Client: I want to understand what makes a small helical binder better against one target, a DUF1876 domain-containing protein from Coralloluteibacterium. The target sequence is MTERFTRHETYEDYAITIRAHRAEADAAWELRVDIANPEGVRCMPAQRIANVEGASREDVAEVGLEQARILVYEFQKYGLEHQSRPPAED
The 87-residue starting binder is MSRDEWQEAAAFVGKVAGLQKKRSTDEKDKKTLQKIIDLAAIAYNAKSRKDKVAFLEETKRLLKSLKEKSRLWKILLGNVNDLLDAV

Folding the sequences together gives this model.
């Protein structure tokens, strides 16, 4: 029986939604992490994390949150959330 | 996958490669990452599955050749692998 849970978190005013599922109680989790900027706009592709283990749902969600926080920090620092094309070097 | 989804993904690959390049301390790695950035800019407009797969496979090869395998590297490689499954 498929098990699912969702967590909503905010980091630096970005909205992070973690959707986790597993096929059965003994299976590892698969996460989908959706990240929206403070304007509520999706600013990067949904992140997928496979084979996540954890003693609790909180531990599992933290794996997705950590990846989201890294990306938010980096995108915010370098102003990447509004770029539609990859940077090019002259 | 849709054209919009592909373009978002190709842009993401280039952006994260750029972030990794900014943090790199190795000149050879910086050059390799710049090559990924340049390939992503071209792949942004790719239309065929063949061209998309070629970009993803070459990006994967270049990523594996890097000395510095940081958390950004892991995120980028994970995304490239997911895209290979999706195209």

Consultant: That binder is our first reference, and a mutant replaces it only if it is predicted to bind better. The structures are modelled, and every effect on binding we discuss is a computed score of the interface, not a laboratory measurement. Whether any of these designs really binds is unknown.

Client: What does the site look like?

Consultant: It mixes greasy and charged surface. The target offers I70, L71, F75 and Y78 on helices, with M44 and P45 on a nearby loop. Around them sit its basic R32, R42 and R48 and its acidic E74 and E81. The binder faces this mainly with helices 1 and 4. In helix 1, its F12 packs against M44, P45, L71 and F75, while its E8 pairs with R42 and its R23 with E74. In helix 4, its I75 packs against Q67, I70 and L71.

Client: Start with helix 4. True or false: with R71->L, the binder no longer binds the target as well as the reference.

Consultant: True; it is predicted to bind far less well, so the reference stays. The binder's R71 forms a salt bridge with the target's E66 and lies against I70. L71 keeps the I70 contact but has no charge to offer E66, which probably contributes to the loss. The binder's E8 also loses its salt bridge with R42.

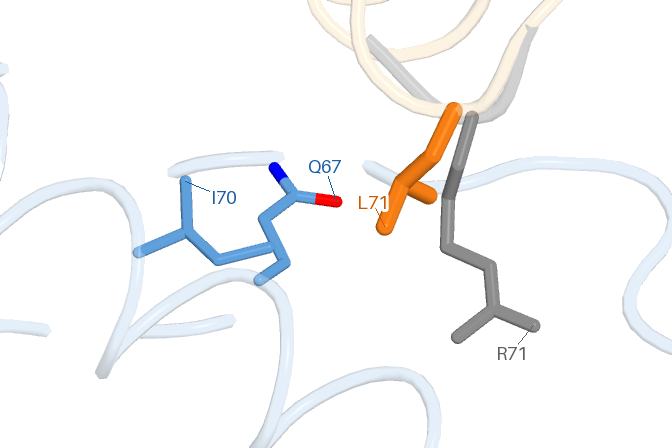
R71->L in close-up, old side chain gray, new one orange and target residues Q67 and I70 blue, with the old binder laid onto the new pose. Dashes in these pictures mark polar contacts in a single prediction; the description keeps to bonds found in a majority of the models.

Client: What happens to binding in the I75->T mutant?

Consultant: It likely goes down, and by a lot; the reference is unchanged. I75 sits in helix 4 against the target's Q67, I70 and L71. With T75, the model no longer places the binder reliably, so there are no new contacts to read. Threonine is smaller and more polar, which probably suits this greasy patch poorly.

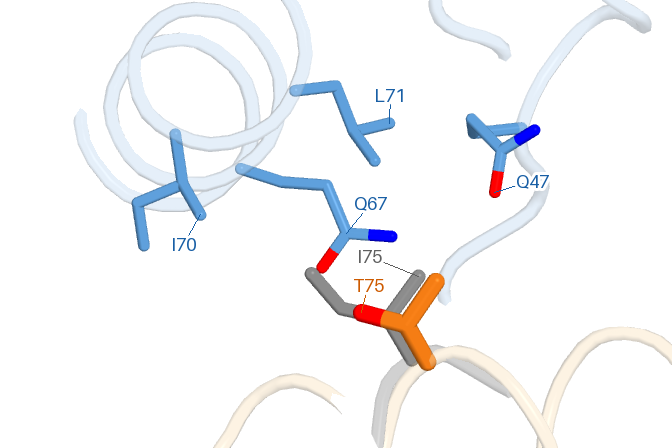
I75->T in close-up, with target residues Q47, Q67, I70 and L71.

Client: Tell me whether A10->H leaves the binder binding the target better or worse than the reference.

Consultant: Worse, by a wide predicted margin, so we keep the reference. A10, in helix 1, is only marginally near the target's P86, and H10 finds no stable partner. The binder shifts, and its L19 loses E74 while its I75 loses I70. Histidine's extra bulk may be hard to accommodate, but the contacts don't prove that.

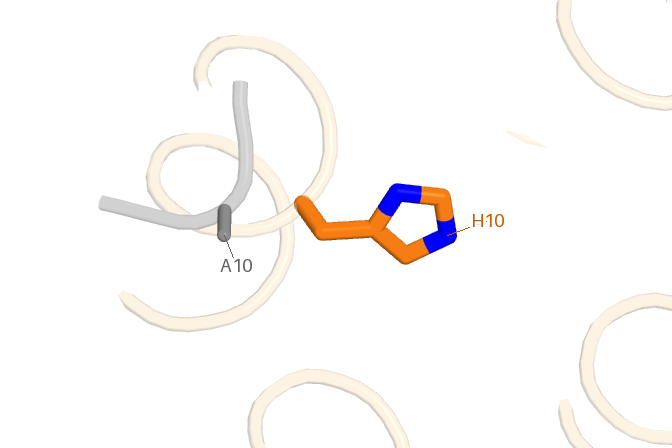
A10->H in close-up, with no target residue close enough to be drawn.

Client: True or false: with E8->Q, the binder no longer binds the target as well as the reference.

Consultant: True; the prediction is plainly weaker binding, and the mutant is dropped. In helix 1, E8 has a salt bridge with the target's R42 and touches P45. Q8 gives up the charge pairing but hydrogen-bonds to the backbone of R42 and packs on M44 and P45. Elsewhere, the binder's R23 and L72 lose packing on E74, and I75 loses I70. Those distant losses may matter as much as the missing charge.

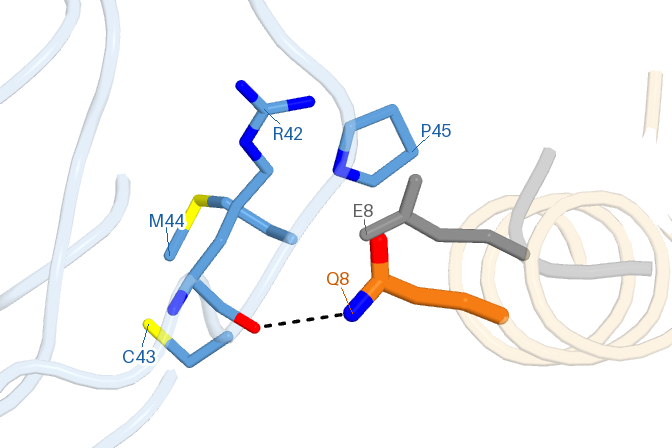
E8->Q in close-up, with target residues R42, C43, M44 and P45.

Client: What happens to binding in the mutant that combines A40->M and D82->R?

Consultant: It likely drops sharply, and the reference stands. A40, in helix 2, only grazes the target's P86, and M40 has no lasting contact. D82, near the end of helix 4, lies at the edge of R48; R82 packs against R48 but brings a second positive charge beside it. That repulsion may hurt, though the two mutations can't be separated here.

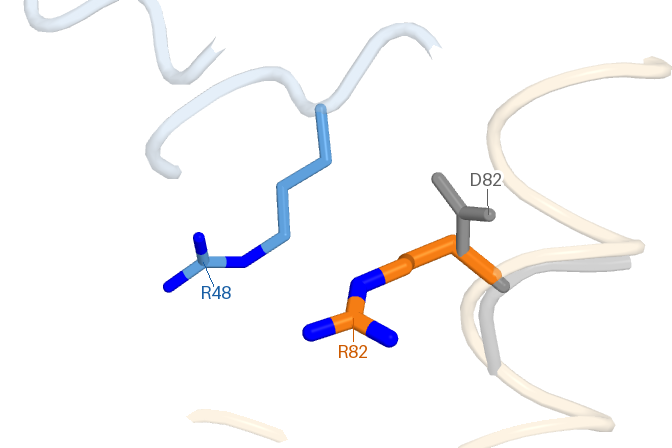
D82->R in close-up, with target residue R48.

Client: Tell me whether F12->P leaves the binder binding the target better or worse than the reference.

Consultant: Worse, and the predicted fall is large; the reference remains. F12 is the helix 1 side chain packed among the target's M44, P45, L71 and F75. With P12, no dependable placement emerges. Proline lacks the aromatic ring and tends to disrupt helices, so either could be responsible.

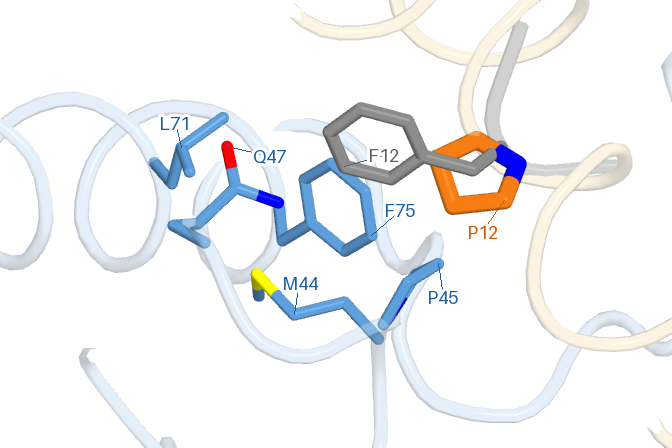
F12->P in close-up, laid onto the earlier design's pose, with target residues M44, P45, Q47, L71 and F75.

Client: True or false: with E8->D and F12->E together, the binder no longer binds the target as well as the reference.

Consultant: True; it is expected to bind far less well, and the reference is retained. D8 keeps the negative charge on a shorter side chain, while E12 puts a charge where F12 meets greasy target residues. Neither has a trustworthy position in the model. The charge at position 12 is a plausible problem, but the pair doesn't isolate it.

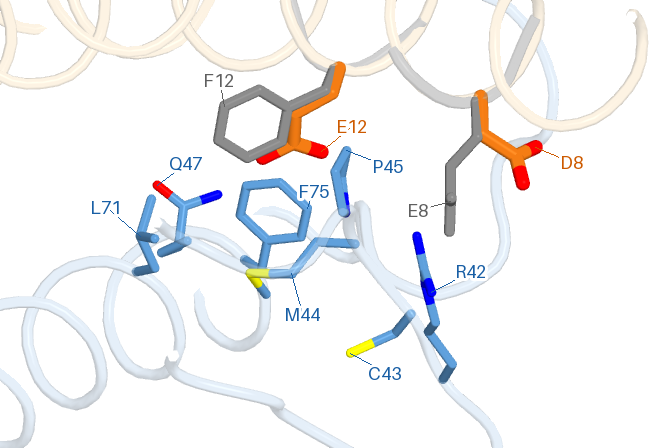
E8->D and F12->E in close-up, laid onto the earlier design's pose, with target residues R42, C43, M44, P45, Q47, L71 and F75.

Client: What happens to binding in the mutant with E8->Q and A11->L?

Consultant: It likely goes down, so the reference carries on. Q8 hydrogen-bonds to the target's R42, including its backbone, and packs on C43, M44 and P45. A11, also in helix 1, leaves R85, and L11 packs on S84 and P86 instead. These contacts look respectable, so they don't explain the decline, beyond the loss of E8's charge pairing.

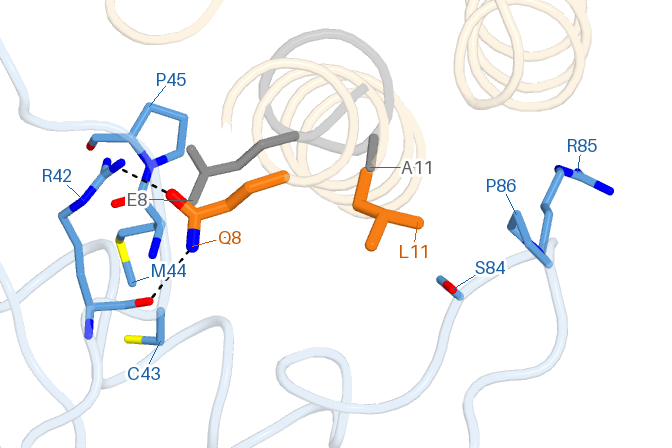
E8->Q and A11->L in close-up, with target residues R42, C43, M44, P45, S84, R85 and P86.

Client: Tell me whether K15->Q with A41->G leaves the binder binding the target better or worse than the reference.

Consultant: Worse, according to the prediction, and nothing is carried forward. In helix 1, K15 packs on the target's F75, L80 and Q83 and hydrogen-bonds to the backbone of L80 and Q83. The shorter Q15 keeps only F75. Position 41, in helix 2, is just within reach of P86 both before and after. The lost reach at position 15 is the likelier cause, though not an isolated one.

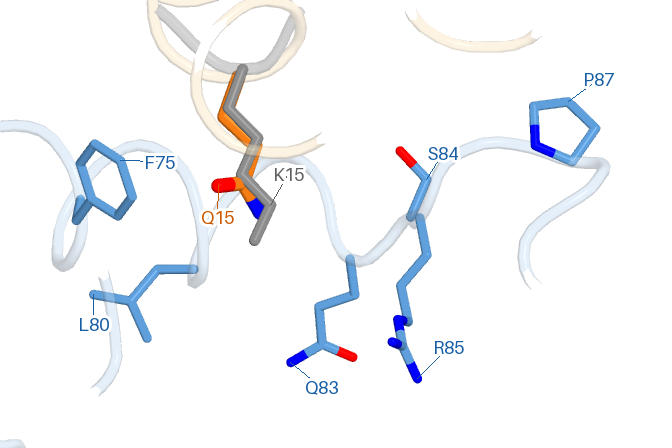
K15->Q in close-up, with target residues F75, L80, Q83, S84, R85 and P87.

Client: True or false: with R23->L, the binder no longer binds the target as well as the reference.

Consultant: True; binding is predicted to be far weaker, and the reference holds. R23, in helix 1, packs on the target's E74 and forms a salt bridge with it, despite sitting near the like-charged K77. L23 escapes that repulsion but only skims E74 and Y78. An uncharged side chain can't answer E74's charge, which probably costs more than it saves.

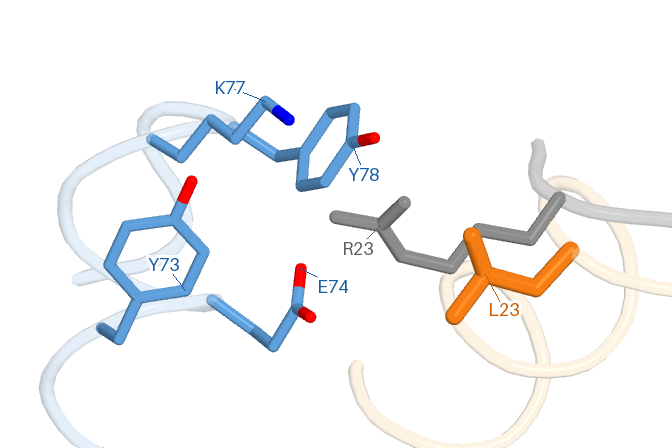
R23->L in close-up, with target residues Y73, E74, K77 and Y78.

Client: What happens to binding in the mutant with E57->K and D82->T?

Consultant: It likely goes up, and this mutant becomes the new reference. Position 57, in helix 3, has no stable target contact with either residue. In helix 4, D82 is only marginally near R48, whereas T82 packs against it. That firmer contact may help, but the gain belongs to the pair, since neither mutation is tested alone.

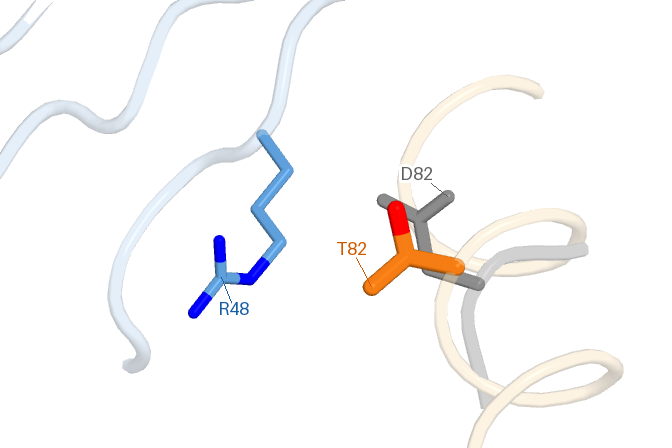
D82->T in close-up, with target residue R48.

Client: On that new reference, tell me whether K15->A leaves the binder binding the target better or worse.

Consultant: Worse, in the prediction; K15 stays. It packs on the target's F75, L80 and Q83 and hydrogen-bonds to the backbone of L80. A15 is so small that it only just reaches F75 and L80, and that lost contact is the likely reason.

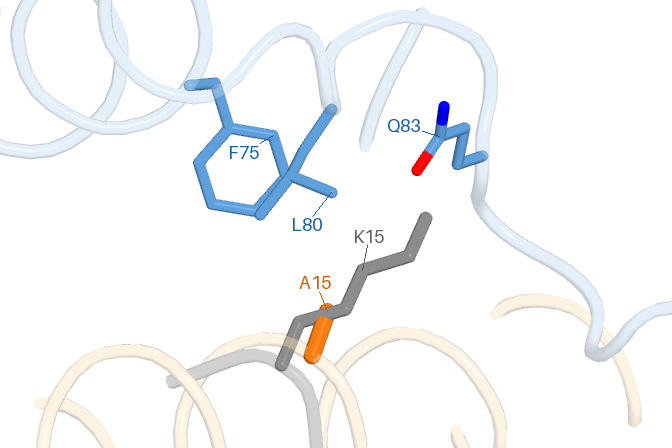
K15->A in close-up, with target residues F75, L80 and Q83.

Client: True or false: with L19->I, the binder no longer binds the target as well as the reference.

Consultant: False; it is predicted to bind better, and I19 enters the reference. In helix 1, L19 packs on the target's E74, F75, Y78 and L80; I19 keeps all but L80. The two side chains are equally greasy and similar in size, so position 19 alone explains little. Nearby, the binder's K22 gains a salt bridge with E81, which may contribute.

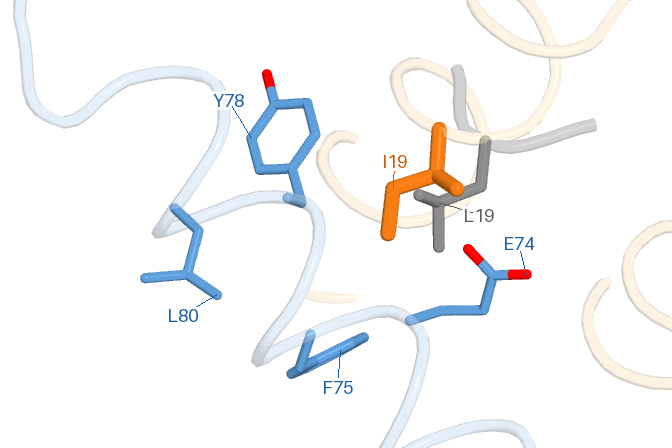
L19->I in close-up, with target residues E74, F75, Y78 and L80.

Client: What happens to binding in the mutant with R71->F and L72->R?

Consultant: It likely falls a long way, so the reference is untouched. In helix 4, F71 packs on the target's Q67, I70 and L71 but gives up R71's salt bridge with E66. R72 gains a salt bridge with E74, where L72 had packed. Yet the binder shifts, and K22 loses its pairing with E81. The local gains apparently don't repay the disruption, and the blame can't be divided.

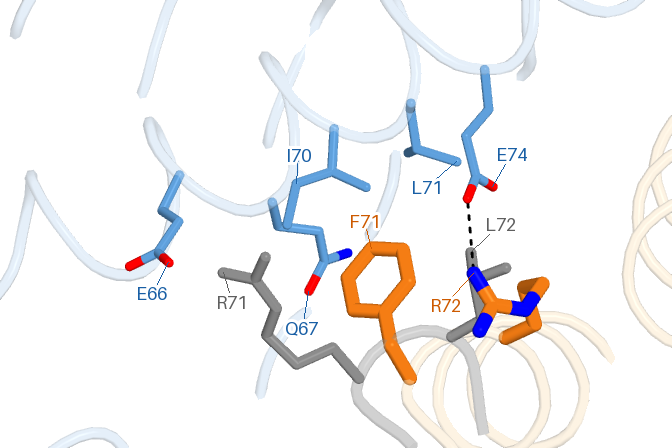
R71->F and L72->R in close-up, with target residues E66, Q67, I70, L71 and E74.

Client: Tell me whether L72->W with I75->V leaves the binder binding the target better or worse than the reference.

Consultant: Worse, with a large predicted loss, and the reference stays put. W72 spreads over the target's I70, L71 and E74, but the smaller V75 only brushes Q47 and Q67, where I75 had packed on Q67, I70 and L71. The binder shifts, and the K22 to E81 and R71 to E66 salt bridges disappear. Lost packing at position 75 may contribute, but the mutations come together.

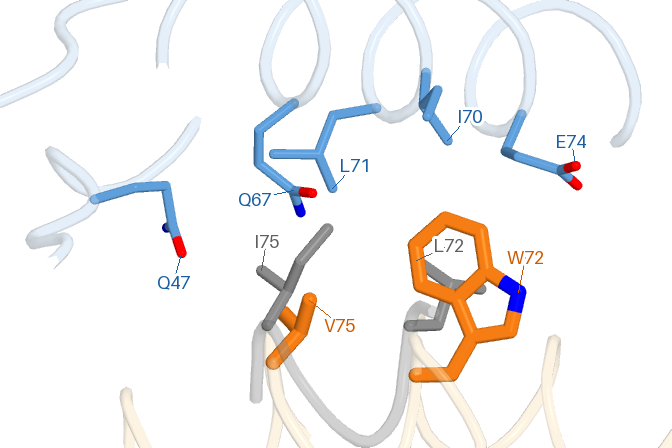
L72->W and I75->V in close-up, with target residues Q47, Q67, I70, L71 and E74.

Client: Back to helix 1, now on the improved reference. True or false: with E8->Q, the binder no longer binds the target as well.

Consultant: False; it is predicted to bind about equally well, so E8 is kept. Q8 again trades the salt bridge with R42 for a hydrogen bond to that residue's backbone, and packs on M44 and P45. This time no contacts elsewhere are lost, which may be why the same mutation costs little here.

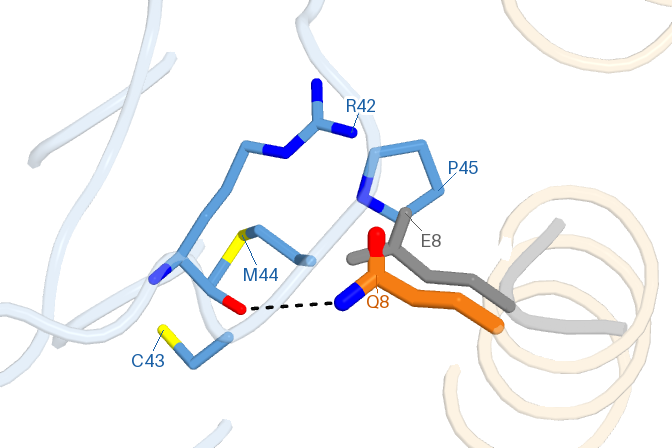
E8->Q on the improved reference in close-up, with target residues R42, C43, M44 and P45.

Client: What happens to binding in the K15->F mutant?

Consultant: It likely goes up, and F15 joins the reference. K15 currently packs on the target's F75 and Y78; F15 packs on M44, P45 and F75. An aromatic, greasy side chain plausibly suits that surface better. The binder also shifts: E8 gains a salt bridge with R32, while F12 gives up M44 and F75.

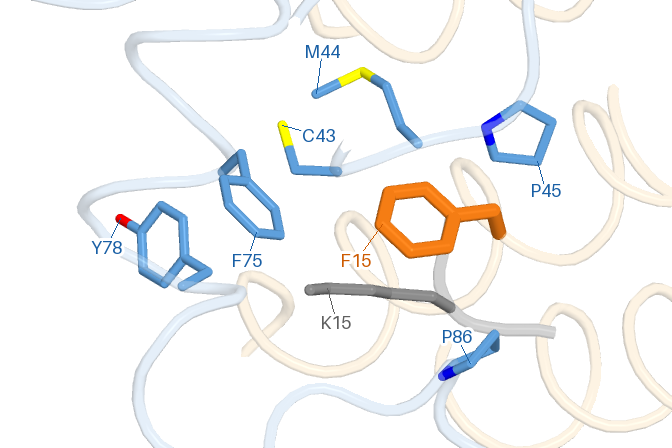
K15->F in close-up, with target residues C43, M44, P45, F75, Y78 and P86.

Client: Tell me whether R61->K leaves the binder binding the target better or worse than the reference.

Consultant: Neither; predicted binding looks about equal, and R61 remains. Position 61, in helix 3, has no stable target contact before or after, and both residues are positively charged, so a small effect is unsurprising.

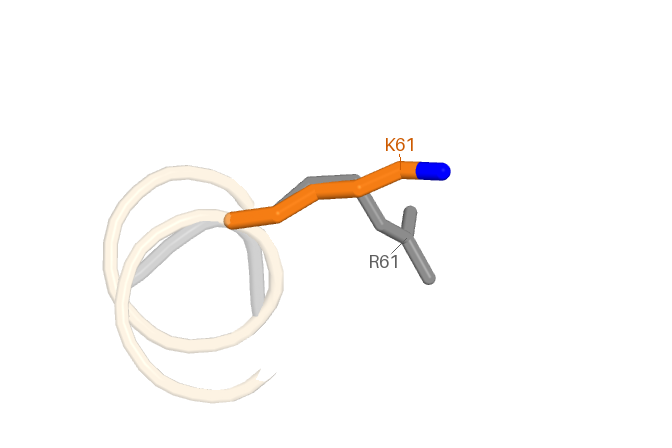
R61->K in close-up, with no target residue close enough to be drawn.

Client: Which design is best overall?

Consultant: The reference carrying K15->F, L19->I, E57->K and D82->T, predicted to bind far better than the starting binder. Its sequence is MSRDEWQEAAAFVGFVAGIQKKRSTDEKDKKTLQKIIDLAAIAYNAKSRKDKVAFLKETKRLLKSLKEKSRLWKILLGNVNTLLDAV

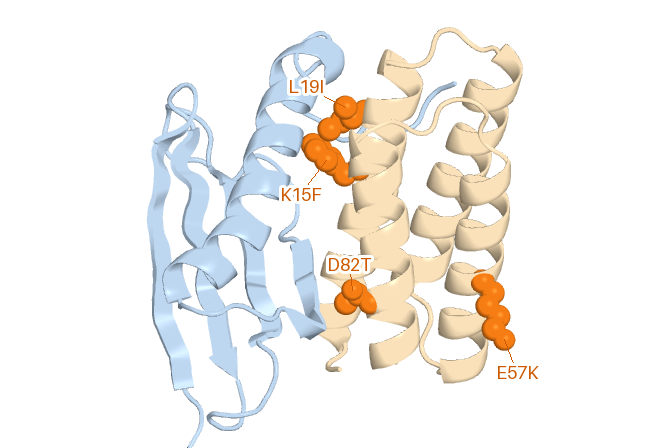
The whole final complex, target pale blue and binder pale orange, with the side chains that differ from the start as orange spheres.

Client: So what does this target want from a binder?

Consultant: The predictions favor a greasy core framed by matched charges. In helix 1, keep F12 against P45 and L71; proline fails there, and so does glutamate, though paired with E8->D. Position 15 favors phenylalanine over lysine, and both over alanine; glutamine also does poorly, alongside A41->G. Position 19 favors isoleucine over leucine, for reasons the contacts leave unclear.

Client: And the charges?

Consultant: Keep R23 facing the target's E74. A negative charge at position 8 suits R32 and R42, but glutamine's cost depends on the rest of the design. Keep A10 small.

Client: What about helix 4?

Consultant: Keep I75 against Q67, I70 and L71: threonine fails, and valine fails in company with L72->W. Keep R71 too, although its salt bridge with E66 isn't among the final design's contacts, so that pairing can't be the whole story. At position 82, threonine appears in a winning pair and arginine in a losing one, so avoiding extra positive charge near R48 is sensible but unproven. Above all, the predictions warn against judging a mutation by its own new contacts: several mutants gain some locally and still lose overall.